# Side-chain replacements in an antibody Fv against an Alicyclobacillus DUF1450 protein

The target was a DUF1450 domain-containing protein from Alicyclobacillus. Its binding site spanned two helices rich in charged residues, part of a strand and the adjoining loops.

Target sequence: MEGLVVIEVCANNRLHGGWLGETERRVPGATVLETDCTNTCGLCQVHAFAYVNGKLVHDPDPARCVEKIEDEARAVLRWLTSGEDEKGAP

Starting Fv: VH: EVQLVESGGGLVKPGGSLRLSCAASGFTFSNNAMNWVRQAPGKGLEWVGRITPKTYDDPTDYAAPVKGRFTISRDDSKNTLYLQMNSLKSEDTAVYYCTTYDTTATPENYEAYWGQGTLVTVSS VL: QSVLTQPPSVSGAPGQRVTISCTGSSSIDVGYRPIYWYQQLPGTAPKLIIYGDNPPPSGVPDRFSASKSGPSASLAITGLQAEDEADYYCQSYGNSNTNIYVFGTGTKVTVL

The predicted pose of the binder on its target:
Amino acid sequence: MEGLVVIEVCANNRLHGGWLGETERRVPGATVLETDCTNTCGLCQVHAFAYVNGKLVHDPDPARCVEKIEDEARAVLRWLTSGEDEKGAP
Amino acid sequence: EVQLVESGGGLVKPGGSLRLSCAASGFTFSNNAMNWVRQAPGKGLEWVGRITPKTYDDPTDYAAPVKGRFTISRDDSKNTLYLQMNSLKSEDTAVYYCTTYDTTATPENYEAYWGQGTLVTVSS
Amino acid sequence: QSVLTQPPSVSGAPGQRVTISCTGSSSIDVGYRPIYWYQQLPGTAPKLIIYGDNPPPSGVPDRFSASKSGPSASLAITGLQAEDEADYYCQSYGNSNTNIYVFGTGTKVTVL
Repeated sequence: MEGLVVIEVCANNRLHGGWLGETERRVPGATVLETDCTNTCGLCQVHAFAYVNGKLVHDPDPARCVEKIEDEARAVLRWLTSGEDEKGAP
Repeated sequence: EVQLVESGGGLVKPGGSLRLSCAASGFTFSNNAMNWVRQAPGKGLEWVGRITPKTYDDPTDYAAPVKGRFTISRDDSKNTLYLQMNSLKSEDTAVYYCTTYDTTATPENYEAYWGQGTLVTVSS
Repeated sequence: QSVLTQPPSVSGAPGQRVTISCTGSSSIDVGYRPIYWYQQLPGTAPKLIIYGDNPPPSGVPDRFSASKSGPSASLAITGLQAEDEADYYCQSYGNSNTNIYVFGTGTKVTVL
């Protein structure tokens, strides 16, 4: 099943080398999706970044970038599930 | 081989100013965020501030105790990081390190690089 | 605020196992964050020795290991040797632009 939160990472991104390999386990309900890079934004080969339900998250430190991505994903999941599960915080 | 070499430390009176430098080599300096971390004698490590690459709109961030007094800058053409310290206080006495991370690493190869540090002593 | 608390000191005889805990305040949840471990030998700069619970990188003895359990992270040193006598720091990320990196309070390891 796809999660409620989609984390999009392009193939040429500095995070592509396995940095998000444990993210789906650490954030149940999130799905990591690799996308093709068109290089239209100028970010793909220089930056560590992802889009969390379309919101750009980036940091020049790839480990910190992963932390920020997962924090954003958890925040979105809490918001999406708050009306259905009053105790859904991690 | 990555090397970071700090310089410019010394003795300064309270209220004075000092400028530290960090010469970098062995990596593409312009692609890396750079940090200052300090350690008071006999104390633990304390993050001072960070400057990001120009591709991230060159923003700086500072720890609360130094914000407004310290300024981080960089010169990518000289592979050099700077820390301008103004309005120095005795609690600023520390060894100052520049640090960075390998931005091209995988999680399995992730490394941090530190210089040897430079001592700043603020004393009357 | 964002604090990583470590015991001030631990000690062990050569060959023994010692552990160093790192516990986050309410604003740093160690269970969700990567934890770095640094060794600082006397008179030297800190050296990163472990990230998370990965094996130690090249140049770090495999007797160093790290783990996380609930609110705490731990560094273990097995087969303790005289050269392991140093200060050890955990490090993580804070929640704001005024504490991007947060270091633990530090632990002195003494080899008896």

The prefixes H: and L: mark the antibody's heavy and light chains, each numbered sequentially; unprefixed residues belong to the target. All structures and outcomes came from computational prediction, and none was measured experimentally. Each mutant was built on the running best and compared with it.

## Heavy-chain loops and CDR-L1

H:Y56T + H:Y101D + H:Y110V + L:R33Y ranked far lower than the starting design. Originally, H:Y56 lay against H47, H58, D59 and P60, and H:Y101 against D61. H:Y110 touched W19 and A63 and hydrogen-bonded to D61, while L:R33 formed salt bridges with E67 and D71. The mutant had no reliable pose, but shrinking three aromatic side chains, placing an acid near D61 and removing a complementary charge could all have contributed.

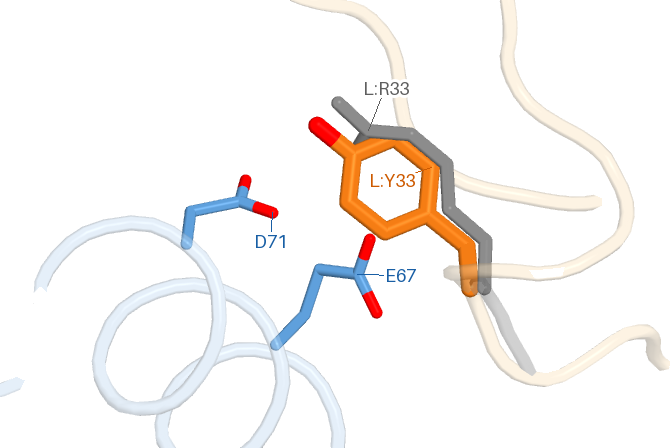
L:R33Y overlaid on the earlier pose near E67 and D71, with the old side chain gray, the new one orange and target residues blue. Only one of the repeated predictions is pictured each time, with dashes for its possible hydrogen bonds; the text follows the consensus of the predictions, so the two can differ.

With H:Y56A + H:A105K, predicted affinity decreased sharply. Alanine could hardly cover the four residues under the tyrosine, and lysine may have disturbed the backbone hydrogen bond from H:A105 to W19. The modelled complex was too uncertain to confirm either explanation.

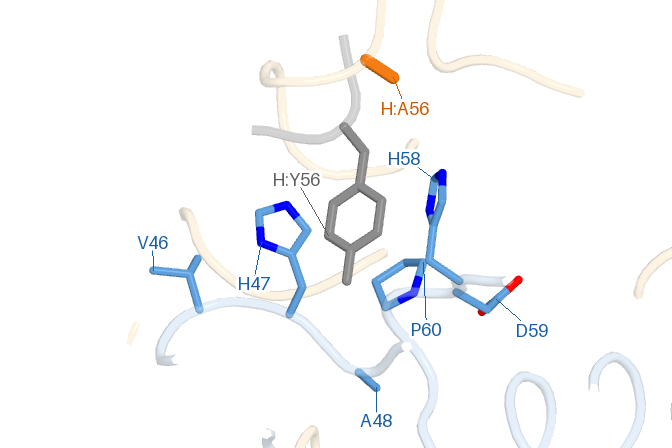
H:Y56A overlaid near H47, H58, D59 and P60.

H:Y56I + L:I100W was predicted to be tolerated, ranking about level with the start, and was not carried forward. Isoleucine only grazed target residues L56 and H58, while the tryptophan rested on K68 where its predecessor had met R64. New contacts with V46, G17 and R74 appeared, but L:Y93 left A63 and L:Y101 lost its hydrogen bond to D61. Gains and losses may have cancelled.

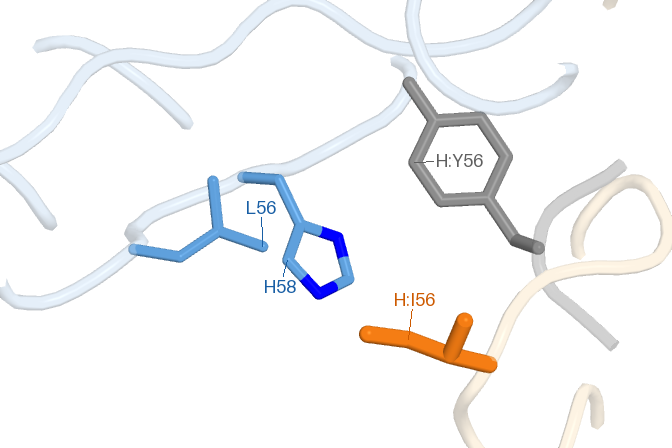
H:Y56I beside target residues L56 and H58, with the old binder overlaid on the new pose.

Predicted binding was greatly reduced by H:T103P + H:T106G + L:Y32R + L:N54Y. H:T103 had hydrogen-bonded to R14 and L:Y32 had leaned on R74, whereas the other two positions made little or no contact. An arginine facing R74 could have been repelled, although no dependable structure emerged to single out a cause.

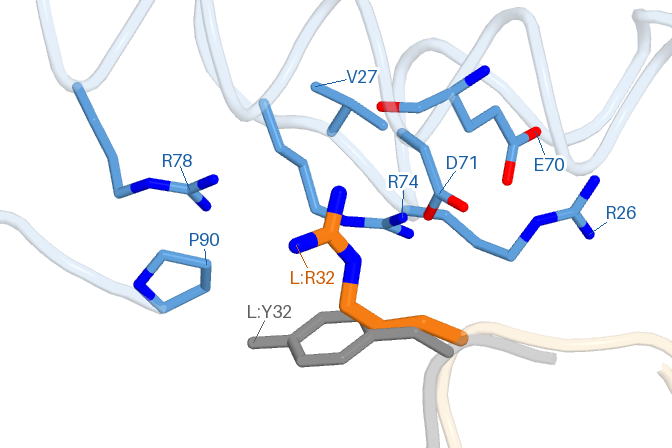
L:Y32R overlaid near R26, D71, R74 and R78.

H:Y56H + L:Y32W was predicted to be severely damaging. Both positions stayed aromatic, yet the Fv could not be placed with confidence. A ring alone was apparently insufficient on at least one of the two surfaces, the H58–P60 stretch or R74.

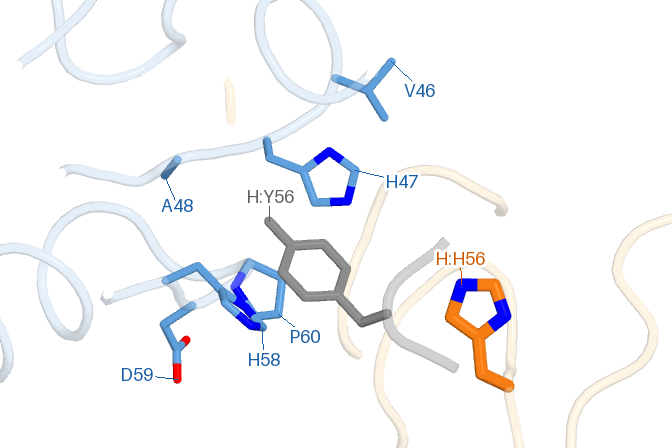
H:Y56H overlaid near H47 and H58–P60.

A large decrease in predicted affinity followed H:N31Y + H:R50K + H:Y56R + L:Y101F. Phenylalanine lacked the hydroxyl that had bonded to D61, and lysine would alter the reach of the H:R50 salt bridge to D59. The mutant also exchanged the broad H:Y56 ring for a flexible cation and added bulk near R14. Its own contacts remained unresolved.

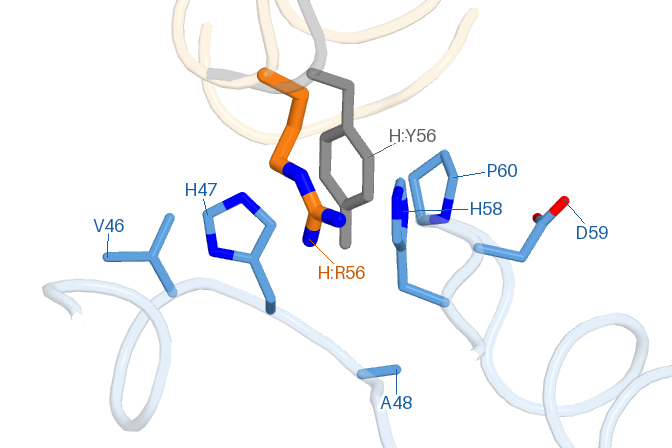
H:Y56R overlaid near H47 and H58–P60.

H:T52W + H:Y56W ranked much lower than the running best. Both original residues sat against P60, so two tryptophans may have overcrowded that spot, though no trustworthy pose was available to show it.

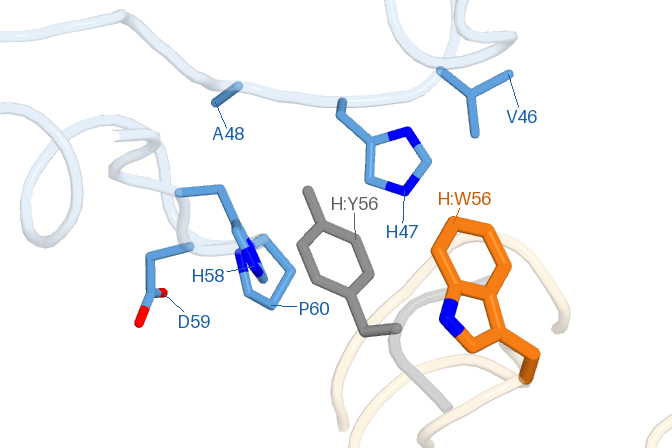
H:Y56W overlaid near V46, H47 and H58–P60.

For H:Y56Q + L:Y32R, predicted binding was strongly reduced. Flexible polar side chains replaced the rings lying on H58–P60 and on R74, and the binding geometry became uncertain. Loss of either flat packing surface could have been responsible. The starting design remained the running best.

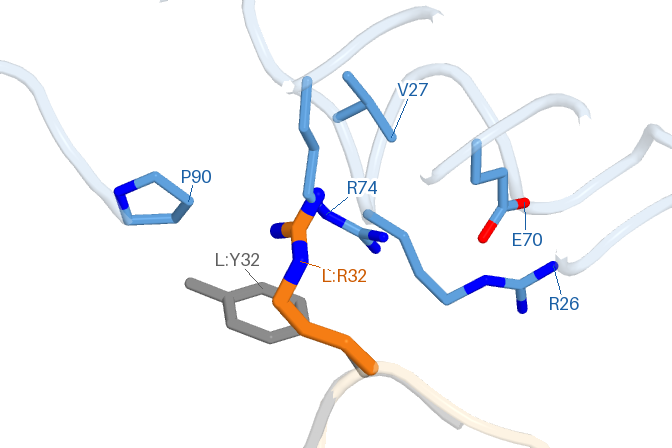
L:Y32R overlaid near R26, E70 and R74.

## The light-chain rim and CDR-H2

L:N54Y + L:S92G increased predicted affinity and became the running best. Neither original residue had touched the target consistently. The new tyrosine brushed G18 and E22, while the glycine made no steady contact. Elsewhere, L:Y93 and L:I100 lost their packing against A63 and R64, respectively, and H:R50 approached the like-charged K68. These contacts did not readily explain the gain.

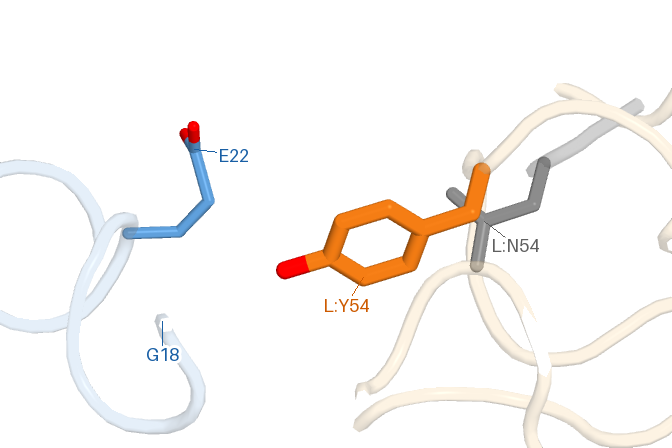
L:N54Y beside G18 and E22.

On this background, H:R50K + L:Y32D + L:Y51W + L:I100L was predicted to be highly damaging. H:R50 had paired with D59, L:Y32 had covered R74, and the framework residue L:Y51 had fitted against W19 and A63; L:I100 only skimmed R64. No reliable complex was obtained. Any attraction between the new aspartate and R74 was evidently too little to offset the other changes.

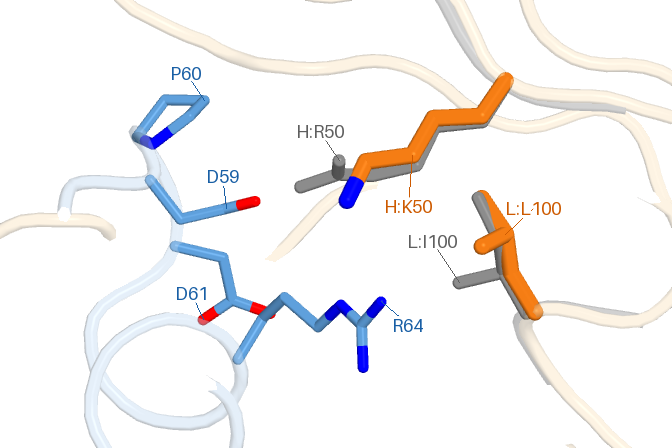
H:R50K and L:I100L overlaid near D59, P60, D61 and R64.

H:T106G + H:E111R + L:Y32R + L:N95S ranked far lower. Of the four original residues, only L:Y32 had a substantial target contact, with R74, making its loss a plausible cause. With the mutant's pose uncertain, an indirect effect of reversing the H:E111 charge could not be excluded.

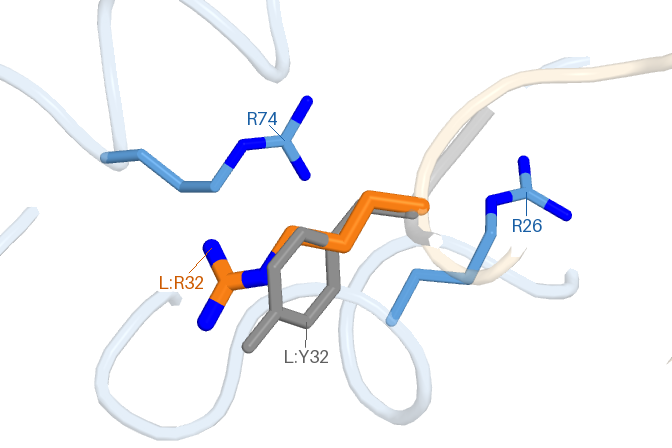
L:Y32R overlaid near R26 and R74.

Predicted affinity decreased steeply with H:N31A + H:Y56A + H:D102F + L:R33S. H:N31 and H:D102 had made slight or no contact, but the other replacements removed both the ring over H58–P60 and the charge bridging E67 and D71. Weakening two separate patches together may explain why no convincing pose was found.

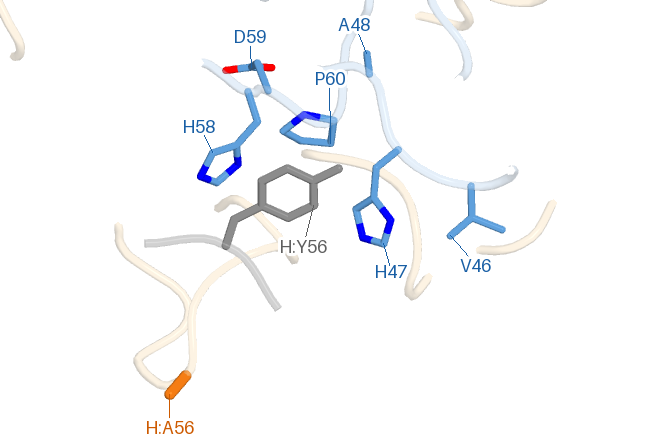
H:Y56A overlaid near H47 and H58–P60.

## The heavy-chain loops and CDR-L3 around P60–K68

H:T52L + H:Y56I + H:D102I + H:Y110M greatly reduced predicted binding. Two residues touching P60 changed shape, and methionine could not reproduce the hydrogen bond from H:Y110 to D61. The new contacts could not be assigned. Because H:Y56I had been tolerated alongside L:I100W, the accompanying replacements probably mattered.

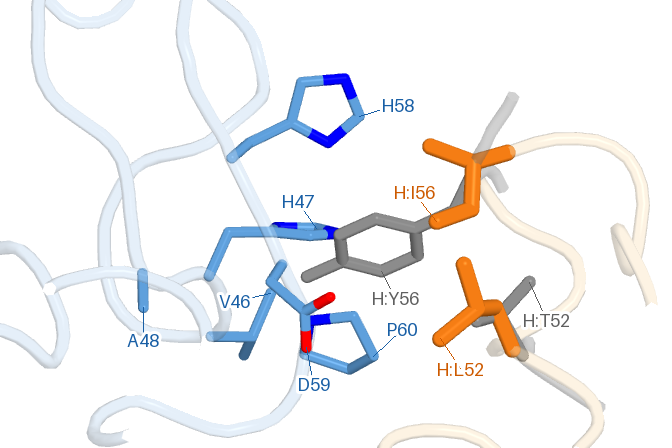
H:Y56I and H:T52L overlaid near H47 and H58–P60.

H:T103P + H:T106G + H:Y110R + L:P34I ranked higher, and all four replacements were carried forward. H:R110 kept the packing against W19, gave up A63 and turned the hydrogen bond with D61 into a salt bridge. Arginine plausibly suited this spot by combining a long packing surface with a charged hydrogen-bond donor, which valine and methionine lacked.

H:P103 rested against R14 in place of the threonine's hydrogen bond, and H:N31 gained a backbone hydrogen bond to R14. H:G106, like the threonine before it, only grazed G17 and W19. L:I34 converted a marginal contact with E67 into packing and a backbone hydrogen bond. L:Y93 also engaged D61 and A63, while H:Y101 left D61. No single replacement could be credited, but the result cast further suspicion on L:Y32R, which had accompanied both earlier appearances of H:T106G.

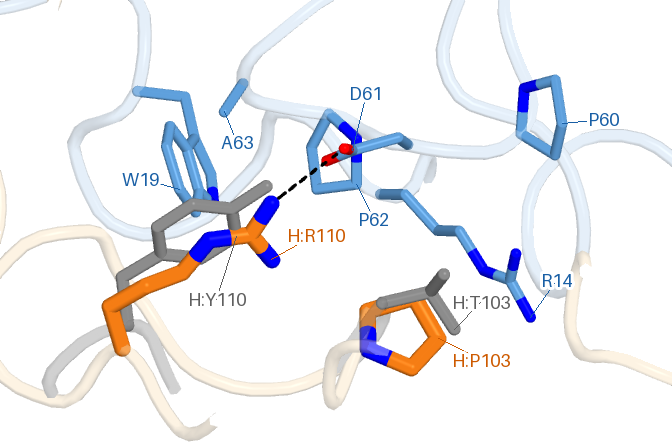
H:Y110R and H:T103P with R14, W19 and P60–A63.

Predicted binding was improved by L:T98P + L:Y101E, which became the running best. L:P98 lay against K68, where threonine had made no steady contact. L:E101 exchanged a faint contact with D61 for a salt bridge to R64, possibly easing the repulsion between R64 and H:R50. L:D53 gained a salt bridge to R25, and L:I34 reached R26. Meanwhile, H:R50 traded its salt bridge with D59 for packing against R64, H:A33 left P60, and L:R33 lost its packing against E67 but kept both salt bridges.

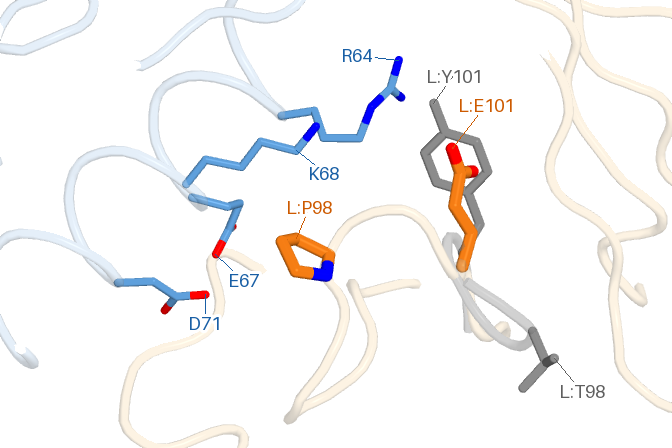
L:T98P and L:Y101E near R64, E67, K68 and D71, with the old binder overlaid on the new pose.

## The whole interface

The best design carried H:T103P + H:T106G + H:Y110R + L:P34I + L:N54Y + L:S92G + L:T98P + L:Y101E. It ranked far higher than the start, and its interface was predicted with confidence.

Final Fv: VH: EVQLVESGGGLVKPGGSLRLSCAASGFTFSNNAMNWVRQAPGKGLEWVGRITPKTYDDPTDYAAPVKGRFTISRDDSKNTLYLQMNSLKSEDTAVYYCTTYDPTAGPENREAYWGQGTLVTVSS VL: QSVLTQPPSVSGAPGQRVTISCTGSSSIDVGYRIIYWYQQLPGTAPKLIIYGDYPPPSGVPDRFSASKSGPSASLAITGLQAEDEADYYCQGYGNSNPNIEVFGTGTKVTVL

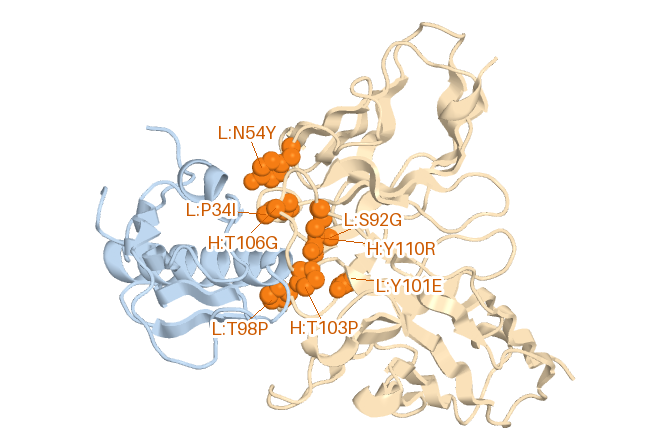
The final complex, with the target pale blue, the binder pale orange and side chains differing from the start as orange spheres.

The predictions favored a binder that matched the target's charges locally: arginine at H:110 for D61 and at L:33 for E67 and D71, with acids at L:101 for R64 and at L:53 for R25. Around these pairs they favored tyrosines at H:56 over H47 and H58–P60, at L:32 on R74 and at L:51 on W19 and A63. Nonpolar side chains completed the fit, with H:P103 on R14, H:A105 and H:P107 at W19, L:I34 on R26 and E67, and L:P98 on K68.

The predictions argued against replacing L:Y32, removing the charge of L:R33, crowding P60 or leaving H:110 without a side-chain donor for D61. Every mutant that changed H:Y56 ranked far lower, except the one pairing isoleucine there with L:I100W. Because replacements always came in groups, these preferences for individual positions remained inferences.